# A nanobody against a Flavobacterium RelE/ParE family toxin

The target was a type II toxin-antitoxin system RelE/ParE family toxin from Flavobacterium, possibly one domain of it: MIRKVIISSKAQNSLVEIAGYIENKFSVNARIIFMKKFRDSVLIASENPKIFPLSLNDKKLHKCVVTKQTSFLYKFNPTKLEIISIFDTRQNPNKIKKDIK

The starting nanobody, numbered sequentially rather than by an antibody scheme, was: EVQLVESGGGLVQPGGSLRLSCAASGRTFSTYAMGWFRQAPGKGRELVASISAGSGETYYPDSVEGRFTISRDNAKRMVYLQMNSLRAEDTAVYYCAADDSPRSIGIFLYWGQGTQVTVSS

Predicted starting complex, target first:
Amino acid sequence: MIRKVIISSKAQNSLVEIAGYIENKFSVNARIIFMKKFRDSVLIASENPKIFPLSLNDKKLHKCVVTKQTSFLYKFNPTKLEIISIFDTRQNPNKIKKDIK
Amino acid sequence: EVQLVESGGGLVQPGGSLRLSCAASGRTFSTYAMGWFRQAPGKGRELVASISAGSGETYYPDSVEGRFTISRDNAKRMVYLQMNSLRAEDTAVYYCAADDSPRSIGIFLYWGQGTQVTVSS
Repeated sequence: MIRKVIISSKAQNSLVEIAGYIENKFSVNARIIFMKKFRDSVLIASENPKIFPLSLNDKKLHKCVVTKQTSFLYKFNPTKLEIISIFDTRQNPNKIKKDIK
Repeated sequence: EVQLVESGGGLVQPGGSLRLSCAASGRTFSTYAMGWFRQAPGKGRELVASISAGSGETYYPDSVEGRFTISRDNAKRMVYLQMNSLRAEDTAVYYCAADDSPRSIGIFLYWGQGTQVTVSS
């Protein structure tokens, strides 16, 4: 079962913002490493979407933790996996307490 | 490794048009999804167009749909962004980007250095 991955406009902009932050703060190489980890997590979810738990905040969405700092929320059906939002806690540590993992 | 070099930026009046070009290096360009991102001063970088490798399926956010067109020439290893009906809010540095994944899912690992587009009367 291979699902088409759909990334919402909001999620795409968030991903690019996080990636740009990593590049500016660390390096181009650090951004590439992060983006590979993110891509790999999305591919795993698209092939086996129940492997990651439901979100505590929205039981209709699943949450994948990509790194300590970055997670994404998604929903799926048999043909599609849709990335709804992406979070990065480096800029707002209070968000991580609210989202409880 | 993929290297991307953008060109074609410049100063243009509102309502005008520009065509951006991106030269890509890499053995397997025809299998990459390609995209254009932009970053306005003081703002985050955002996707404005993407094109898949296989079918050439395109995506545009609402802010540019109908005005921007992405295209590719696999033989020349070129990606283009035609920008019409330009507005002041389109002023940004524009980046070419590549997704080298086998499934081309729109997660872009490689970006160029960017080309400036300024829309000003």

All structures and binding outcomes here are computed predictions, with no measured affinities behind them.

## CDR3 and neighbouring CDR2

The first mutant, P102G/R103G in CDR3, was predicted to impair binding. Pro102 had no stable contact, but Arg103 had touched the target's Leu43 and hydrogen-bonded to its Ser46 and Arg3 backbone. Neither glycine engaged the target, and the binder's Asp99 lost its salt bridge to target Arg39. The missing arginine and a looser loop may both have contributed.

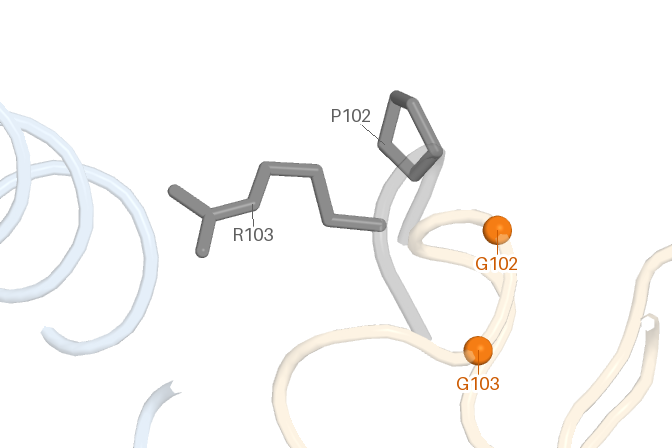
P102G/R103G with the old binder overlaid on the new pose, old side chains gray and new ones orange; target residues, blue in these close-ups, are too distant to appear. The close-ups each come from a single predicted structure, whose polar contacts are dashed; the discussion ignores those that don't recur across predictions.

L109N, later in CDR3, was expected to hurt. Leu109 had rested against Met35, Lys36 and Arg39 on a target helix. Asparagine kept the backbone hydrogen bond to target Arg31 but packed only on Met35, suggesting that a polar amide covered this stretch less well than leucine.

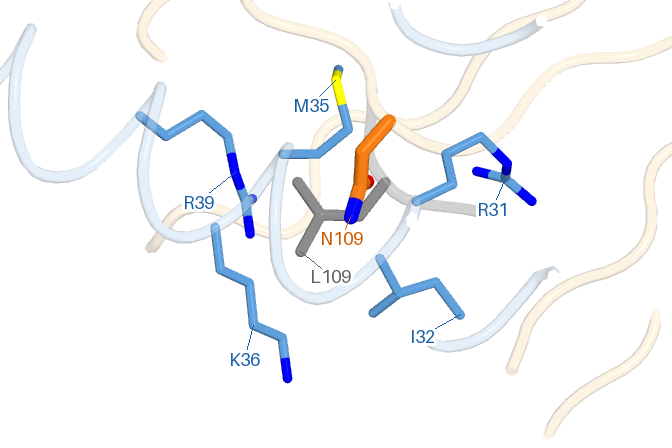
L109N beside target Arg31, Met35, Lys36 and Arg39.

With E57W/L109K, predicted binding was far weaker, and the model could not place the binder reliably. Glu57 in CDR2 had formed a salt bridge with the target's Lys4, which tryptophan cannot do. Lysine at 109 would also bring positive charge near the target's Lys36 and Arg39. Either change could have been responsible.

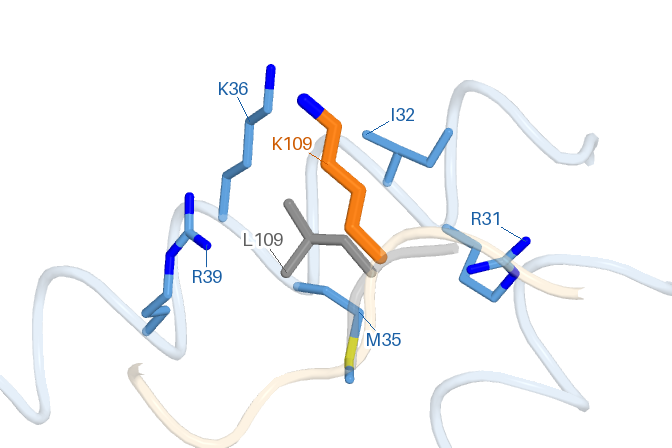
L109K overlaid on the earlier pose, near target Arg31, Met35, Lys36 and Arg39.

S101V in CDR3 was inferior by the score. Valine lay against the target's Arg39 as serine had, but the binder shifted. Its Glu57 lost target Lys4, and its Arg103 lost target Arg3 and Leu43. New contacts with the target's Gln12 and Arg31 apparently did not compensate, and the binder's Glu1 came near the like-charged target Glu23.

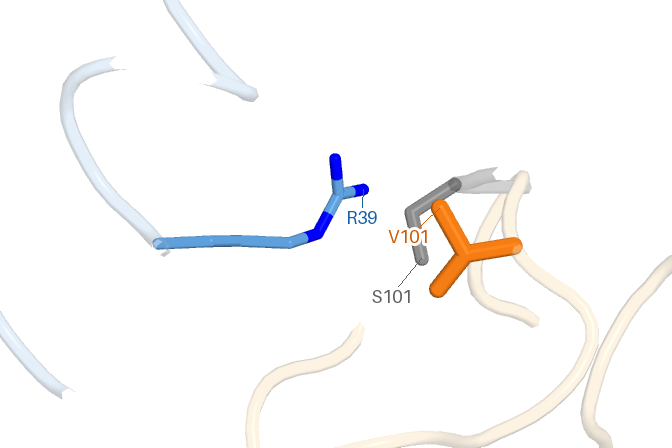
S101V and target Arg39, with the old binder overlaid on the new pose.

## CDR3 along the target's helices

D99G made the nanobody far less likely to bind, by the model. Asp99 had paired with the target's Arg39, and with glycine there was no dependable pose. The neighbouring Asp100, which paired with the same arginine, seemingly could not make up for it.

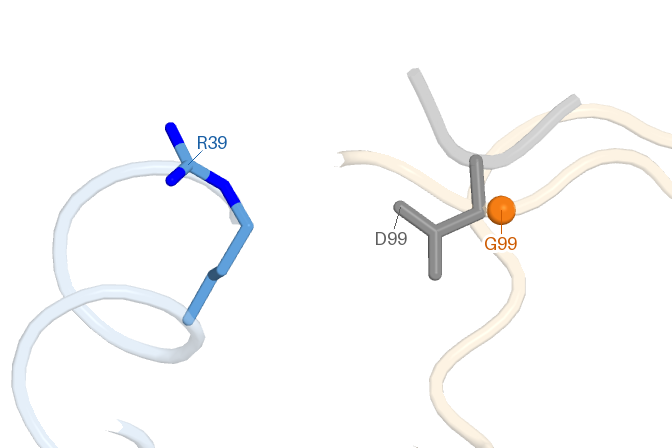
D99G beside target Arg39.

R103M was predicted to impair binding. Methionine is long but lacks arginine's charged, hydrogen-bonding tip, and it held none of the contacts with target Arg3, Leu43 and Ser46. The salt bridge from binder Glu57 to target Lys4 also disappeared, as did the packing of binder Leu109 on target Arg39.

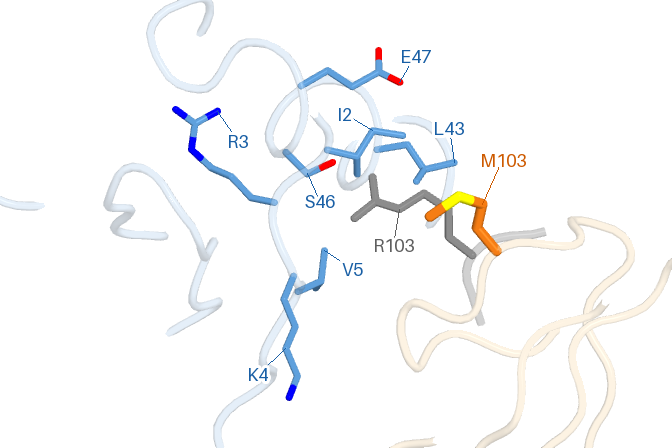
R103M near target Arg3, Leu43, Ser46 and Glu47.

F108N was expected to hurt greatly. Phe108 had only grazed the target's Gln12 and Met35, yet the mutant had no reliable placement. Such light contacts did not explain the result; the ring may have supported the shape of CDR3.

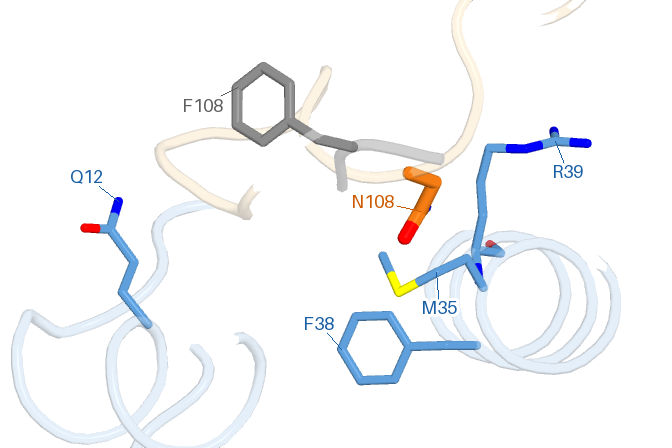
F108N near target Gln12, Met35, Phe38 and Arg39.

Predicted binding was weaker with D99L. Leucine found no lasting contact in place of the salt bridge to target Arg39, and the pose moved. The binder's Ser101 left that arginine, and its Arg103 lost both hydrogen bonds. Together with the glycine result, this pointed to a need for the negative charge at 99.

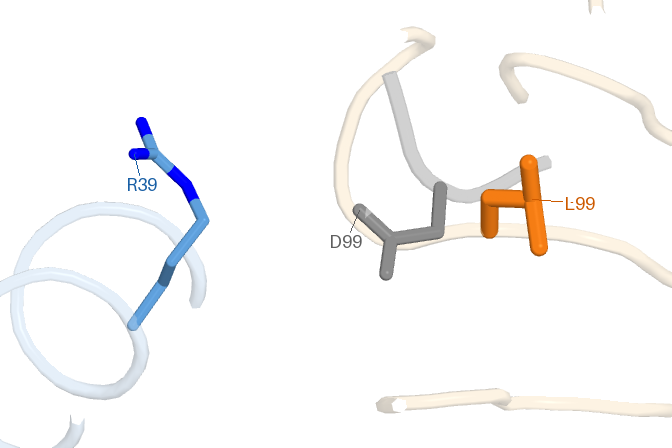
D99L beside target Arg39.

## The target's strand and adjoining helices

S52R in CDR2 was predicted to improve binding and became the working design. Ser52 had no stable contact, whereas arginine reached the target's N-terminal strand, lying along Lys4 and hydrogen-bonding to the Val5 backbone. These gains apparently outweighed having two positive charges close together, perhaps because the binder's Glu57 also paired with Lys4.

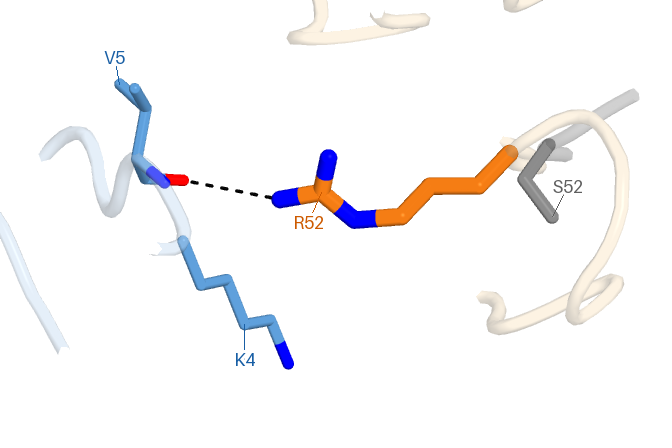
S52R beside target Lys4 and Val5.

Adding G106Q in CDR3 was expected to help, and the working design became S52R/G106Q. Gly106 had made a backbone hydrogen bond to the target's Gln12 at the start, but in the S52R design it only brushed Ile7 and Gln12. Gln106 restored the bond. Since the contact came from the backbone, glutamine may have acted by steadying the loop.

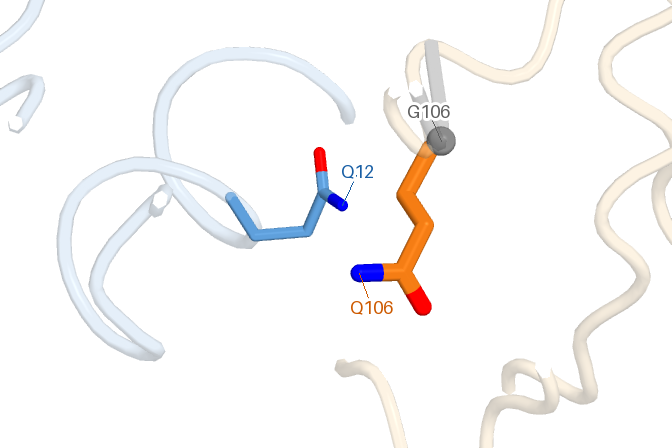
G106Q beside target Gln12.

S101L/I105G was far inferior by the score. Leu101 kept serine's contact with target Arg39. Ile105, however, had nestled among the target's Val5, Arg39, Val42 and Leu43, and glycine merely skimmed the surface nearby. The binder's Arg52 and Glu57 also lost their hold on the strand. An emptied hydrophobic site was a plausible cause, though Leu101 may have shared in it.

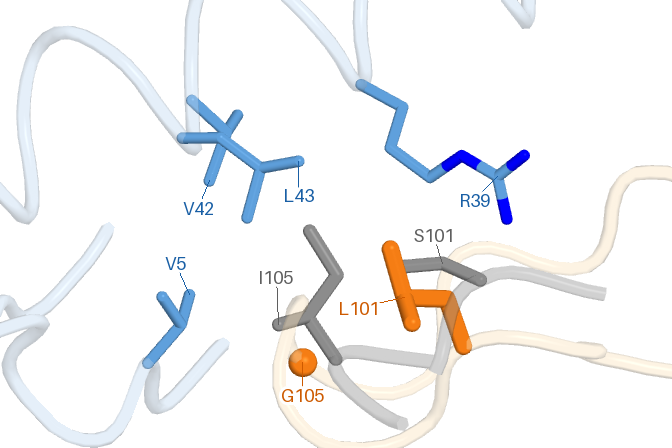
S101L/I105G near target Val5, Arg39, Val42 and Leu43.

S101Q/R103Y was predicted to impair binding severely. Gln101 still lay against target Arg39. In the working design, Arg103 touched the target's Ile2 and Leu43, hydrogen-bonded to its Arg3 and Ser46, and formed a salt bridge with its Glu47. Tyrosine kept none of this, making it the likelier cause, although the two mutations were not separated.

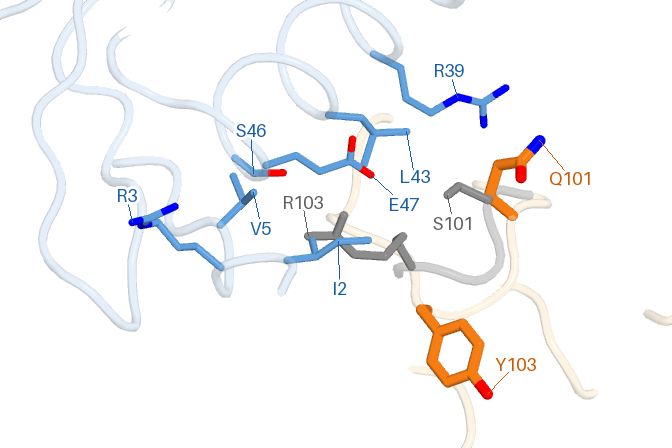
S101Q/R103Y near target Ile2, Arg3, Arg39, Leu43, Ser46 and Glu47.

I105T made binding less likely, by the model. Threonine is branched like isoleucine but smaller and more polar. It retained the target's Arg39 and Leu43 while losing Val5 and Val42, so it probably filled the hydrophobic site less completely.

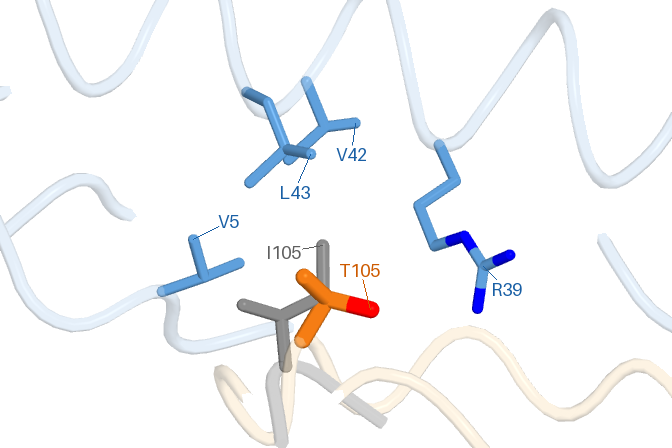
I105T among target Val5, Arg39, Val42 and Leu43.

With R103L/I105G, predicted binding was much weaker. Leu103 kept only the contact with target Leu43, and Gly105 scarcely reached target Val5 and Ile7. The binder's Ile107 and Tyr110 also came away from target Ile7 and Ile32, respectively. Both mutated positions lost contacts, so neither could be blamed alone.

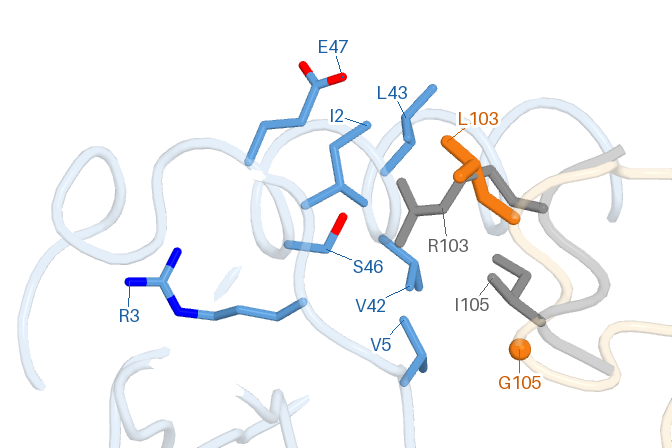
R103L/I105G near target Arg3, Val5, Val42, Leu43 and Glu47.

## The base and middle of CDR3, and CDR1

Y110E was expected to hurt badly, and it left the model without a trustworthy pose. Tyr110 had rested on the target's Ile32. A charged carboxylate is a poor substitute for a ring against that nonpolar side chain, which probably contributed.

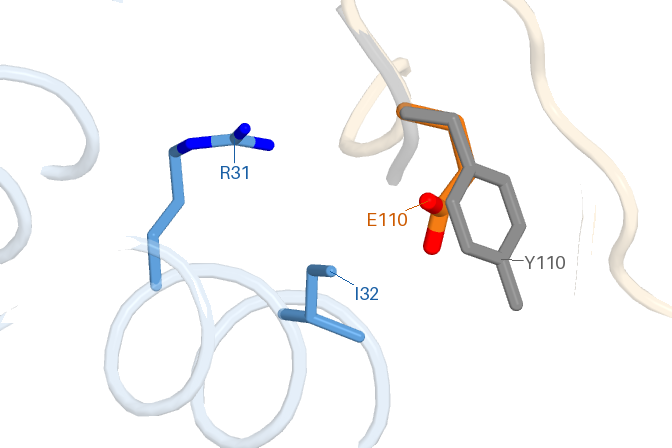
Y110E overlaid on the earlier pose, near target Arg31 and Ile32.

F108I was far inferior by the score. Phe108 packed against the target's Gln12 in the working design, and isoleucine, like asparagine before it, gave no reliable pose. Hydrophobicity alone therefore seemed insufficient, and the size or flat shape of the ring may have mattered.

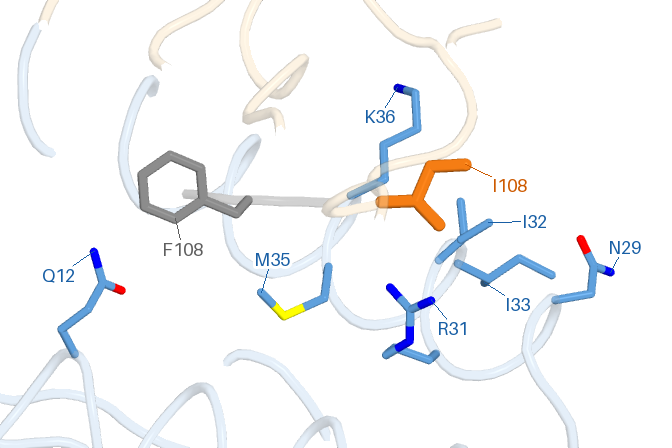
F108I overlaid on the earlier pose, near target Gln12, Ile32 and Met35.

Predicted binding was far weaker with R103I. Isoleucine touched target Leu43 but could make neither arginine's hydrogen bonds nor its salt bridge to target Glu47. The binder's Ile105 and Tyr110 also lost target Val42 and Ile32, respectively. As with methionine, a nonpolar side chain seemed unable to anchor this part of the loop.

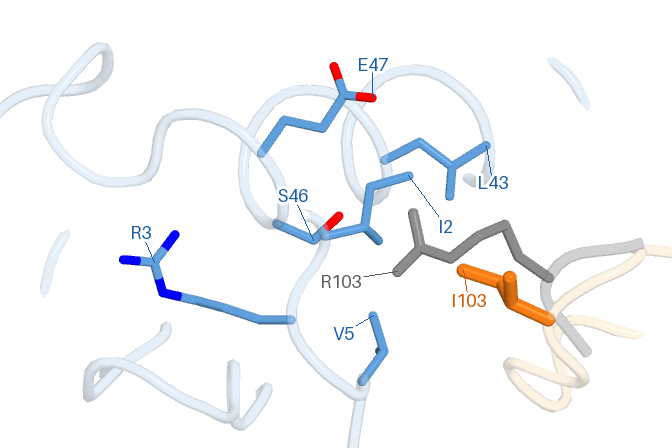
R103I near target Ile2, Arg3, Leu43, Ser46 and Glu47.

A33D/I105T was predicted to improve binding, and both mutations joined the working design. Thr105 again touched only target Arg39 and Leu43, and the binder's Arg103 lost its hydrogen bond to target Ser46. Because I105T alone had been expected to hurt on the same background, the gain pointed to A33D in CDR1, at least in this pairing. Neither Ala33 nor Asp33 made a stable target contact, so the contacts did not explain it. An effect on loop shape or on attraction to the basic target surface was possible.

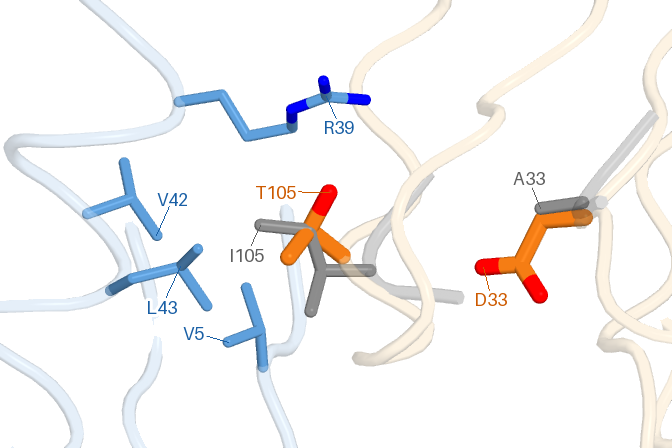
A33D/I105T, with target Val5, Arg39, Val42 and Leu43.

S104D in CDR3 made the nanobody much less likely to bind, by the model. Serine and aspartate both only grazed the target's Val5, so the contacts offered no explanation. The added charge may have disturbed the loop or the neighbouring Arg103.

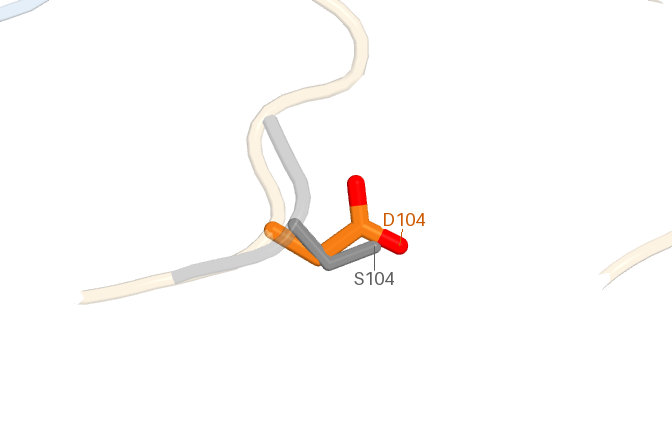
S104D, with no target residue near enough to be drawn.

## The whole interface

The best design carried A33D/S52R/I105T/G106Q. Its predicted binding was far stronger than that of the starting nanobody, and its interface was modelled with confidence.

Its sequence was: EVQLVESGGGLVQPGGSLRLSCAASGRTFSTYDMGWFRQAPGKGRELVASIRAGSGETYYPDSVEGRFTISRDNAKRMVYLQMNSLRAEDTAVYYCAADDSPRSTQIFLYWGQGTQVTVSS

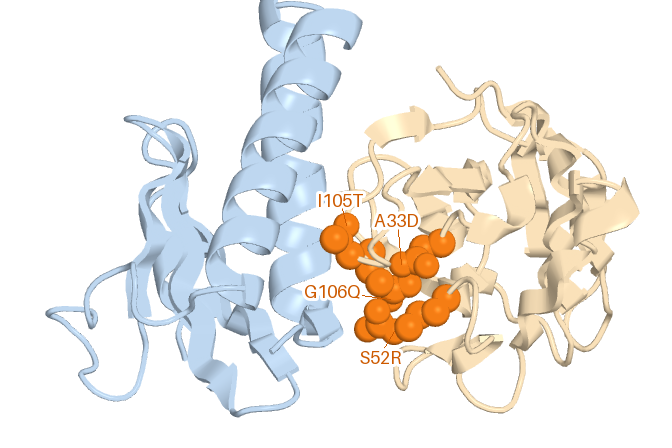
The final complex, with the target pale blue, the binder pale orange and the side chains that differ from the start as orange spheres.

The predictions favored a CDR3 with charged anchors around a nonpolar core. Asp99 and Asp100 paired with the target's Arg39, and both replacements at 99 were expected to hurt. Position 103 appeared to need arginine's reach and polar tip for the target's Arg3 backbone and Glu47. Leu109 covered target Met35, Lys36 and Arg39, while aromatic rings were preferred at 108 and 110, against target Gln12 and Ile32. Position 105 favored a branched side chain, with isoleucine ahead of threonine in the direct comparison; Asp33 with Ile105 remained untested.

Outside that core, the model favored Arg52 against the target's strand, beside the salt bridge from Glu57 to target Lys4. It also favored Gln106, with its backbone bond to target Gln12, and Asp33. Several other binder residues carried contacts but were never varied: Ile107 packed on the target's Ile7, Leu15, Phe38, Arg39 and Val42, Tyr59 bonded to its Ser9, and framework Phe37, Arg45, Leu47 and Trp111 covered its Gln12 to Val16 stretch.

The predictions argued against removing the charge at 99 or 103, putting polar side chains at 108 or 109, using isoleucine at 108, and adding an acid at 104 or 110. Larger residues at 101 and glycine at 105 also appeared only in mutants with weaker predicted binding, though most of those carried a second mutation.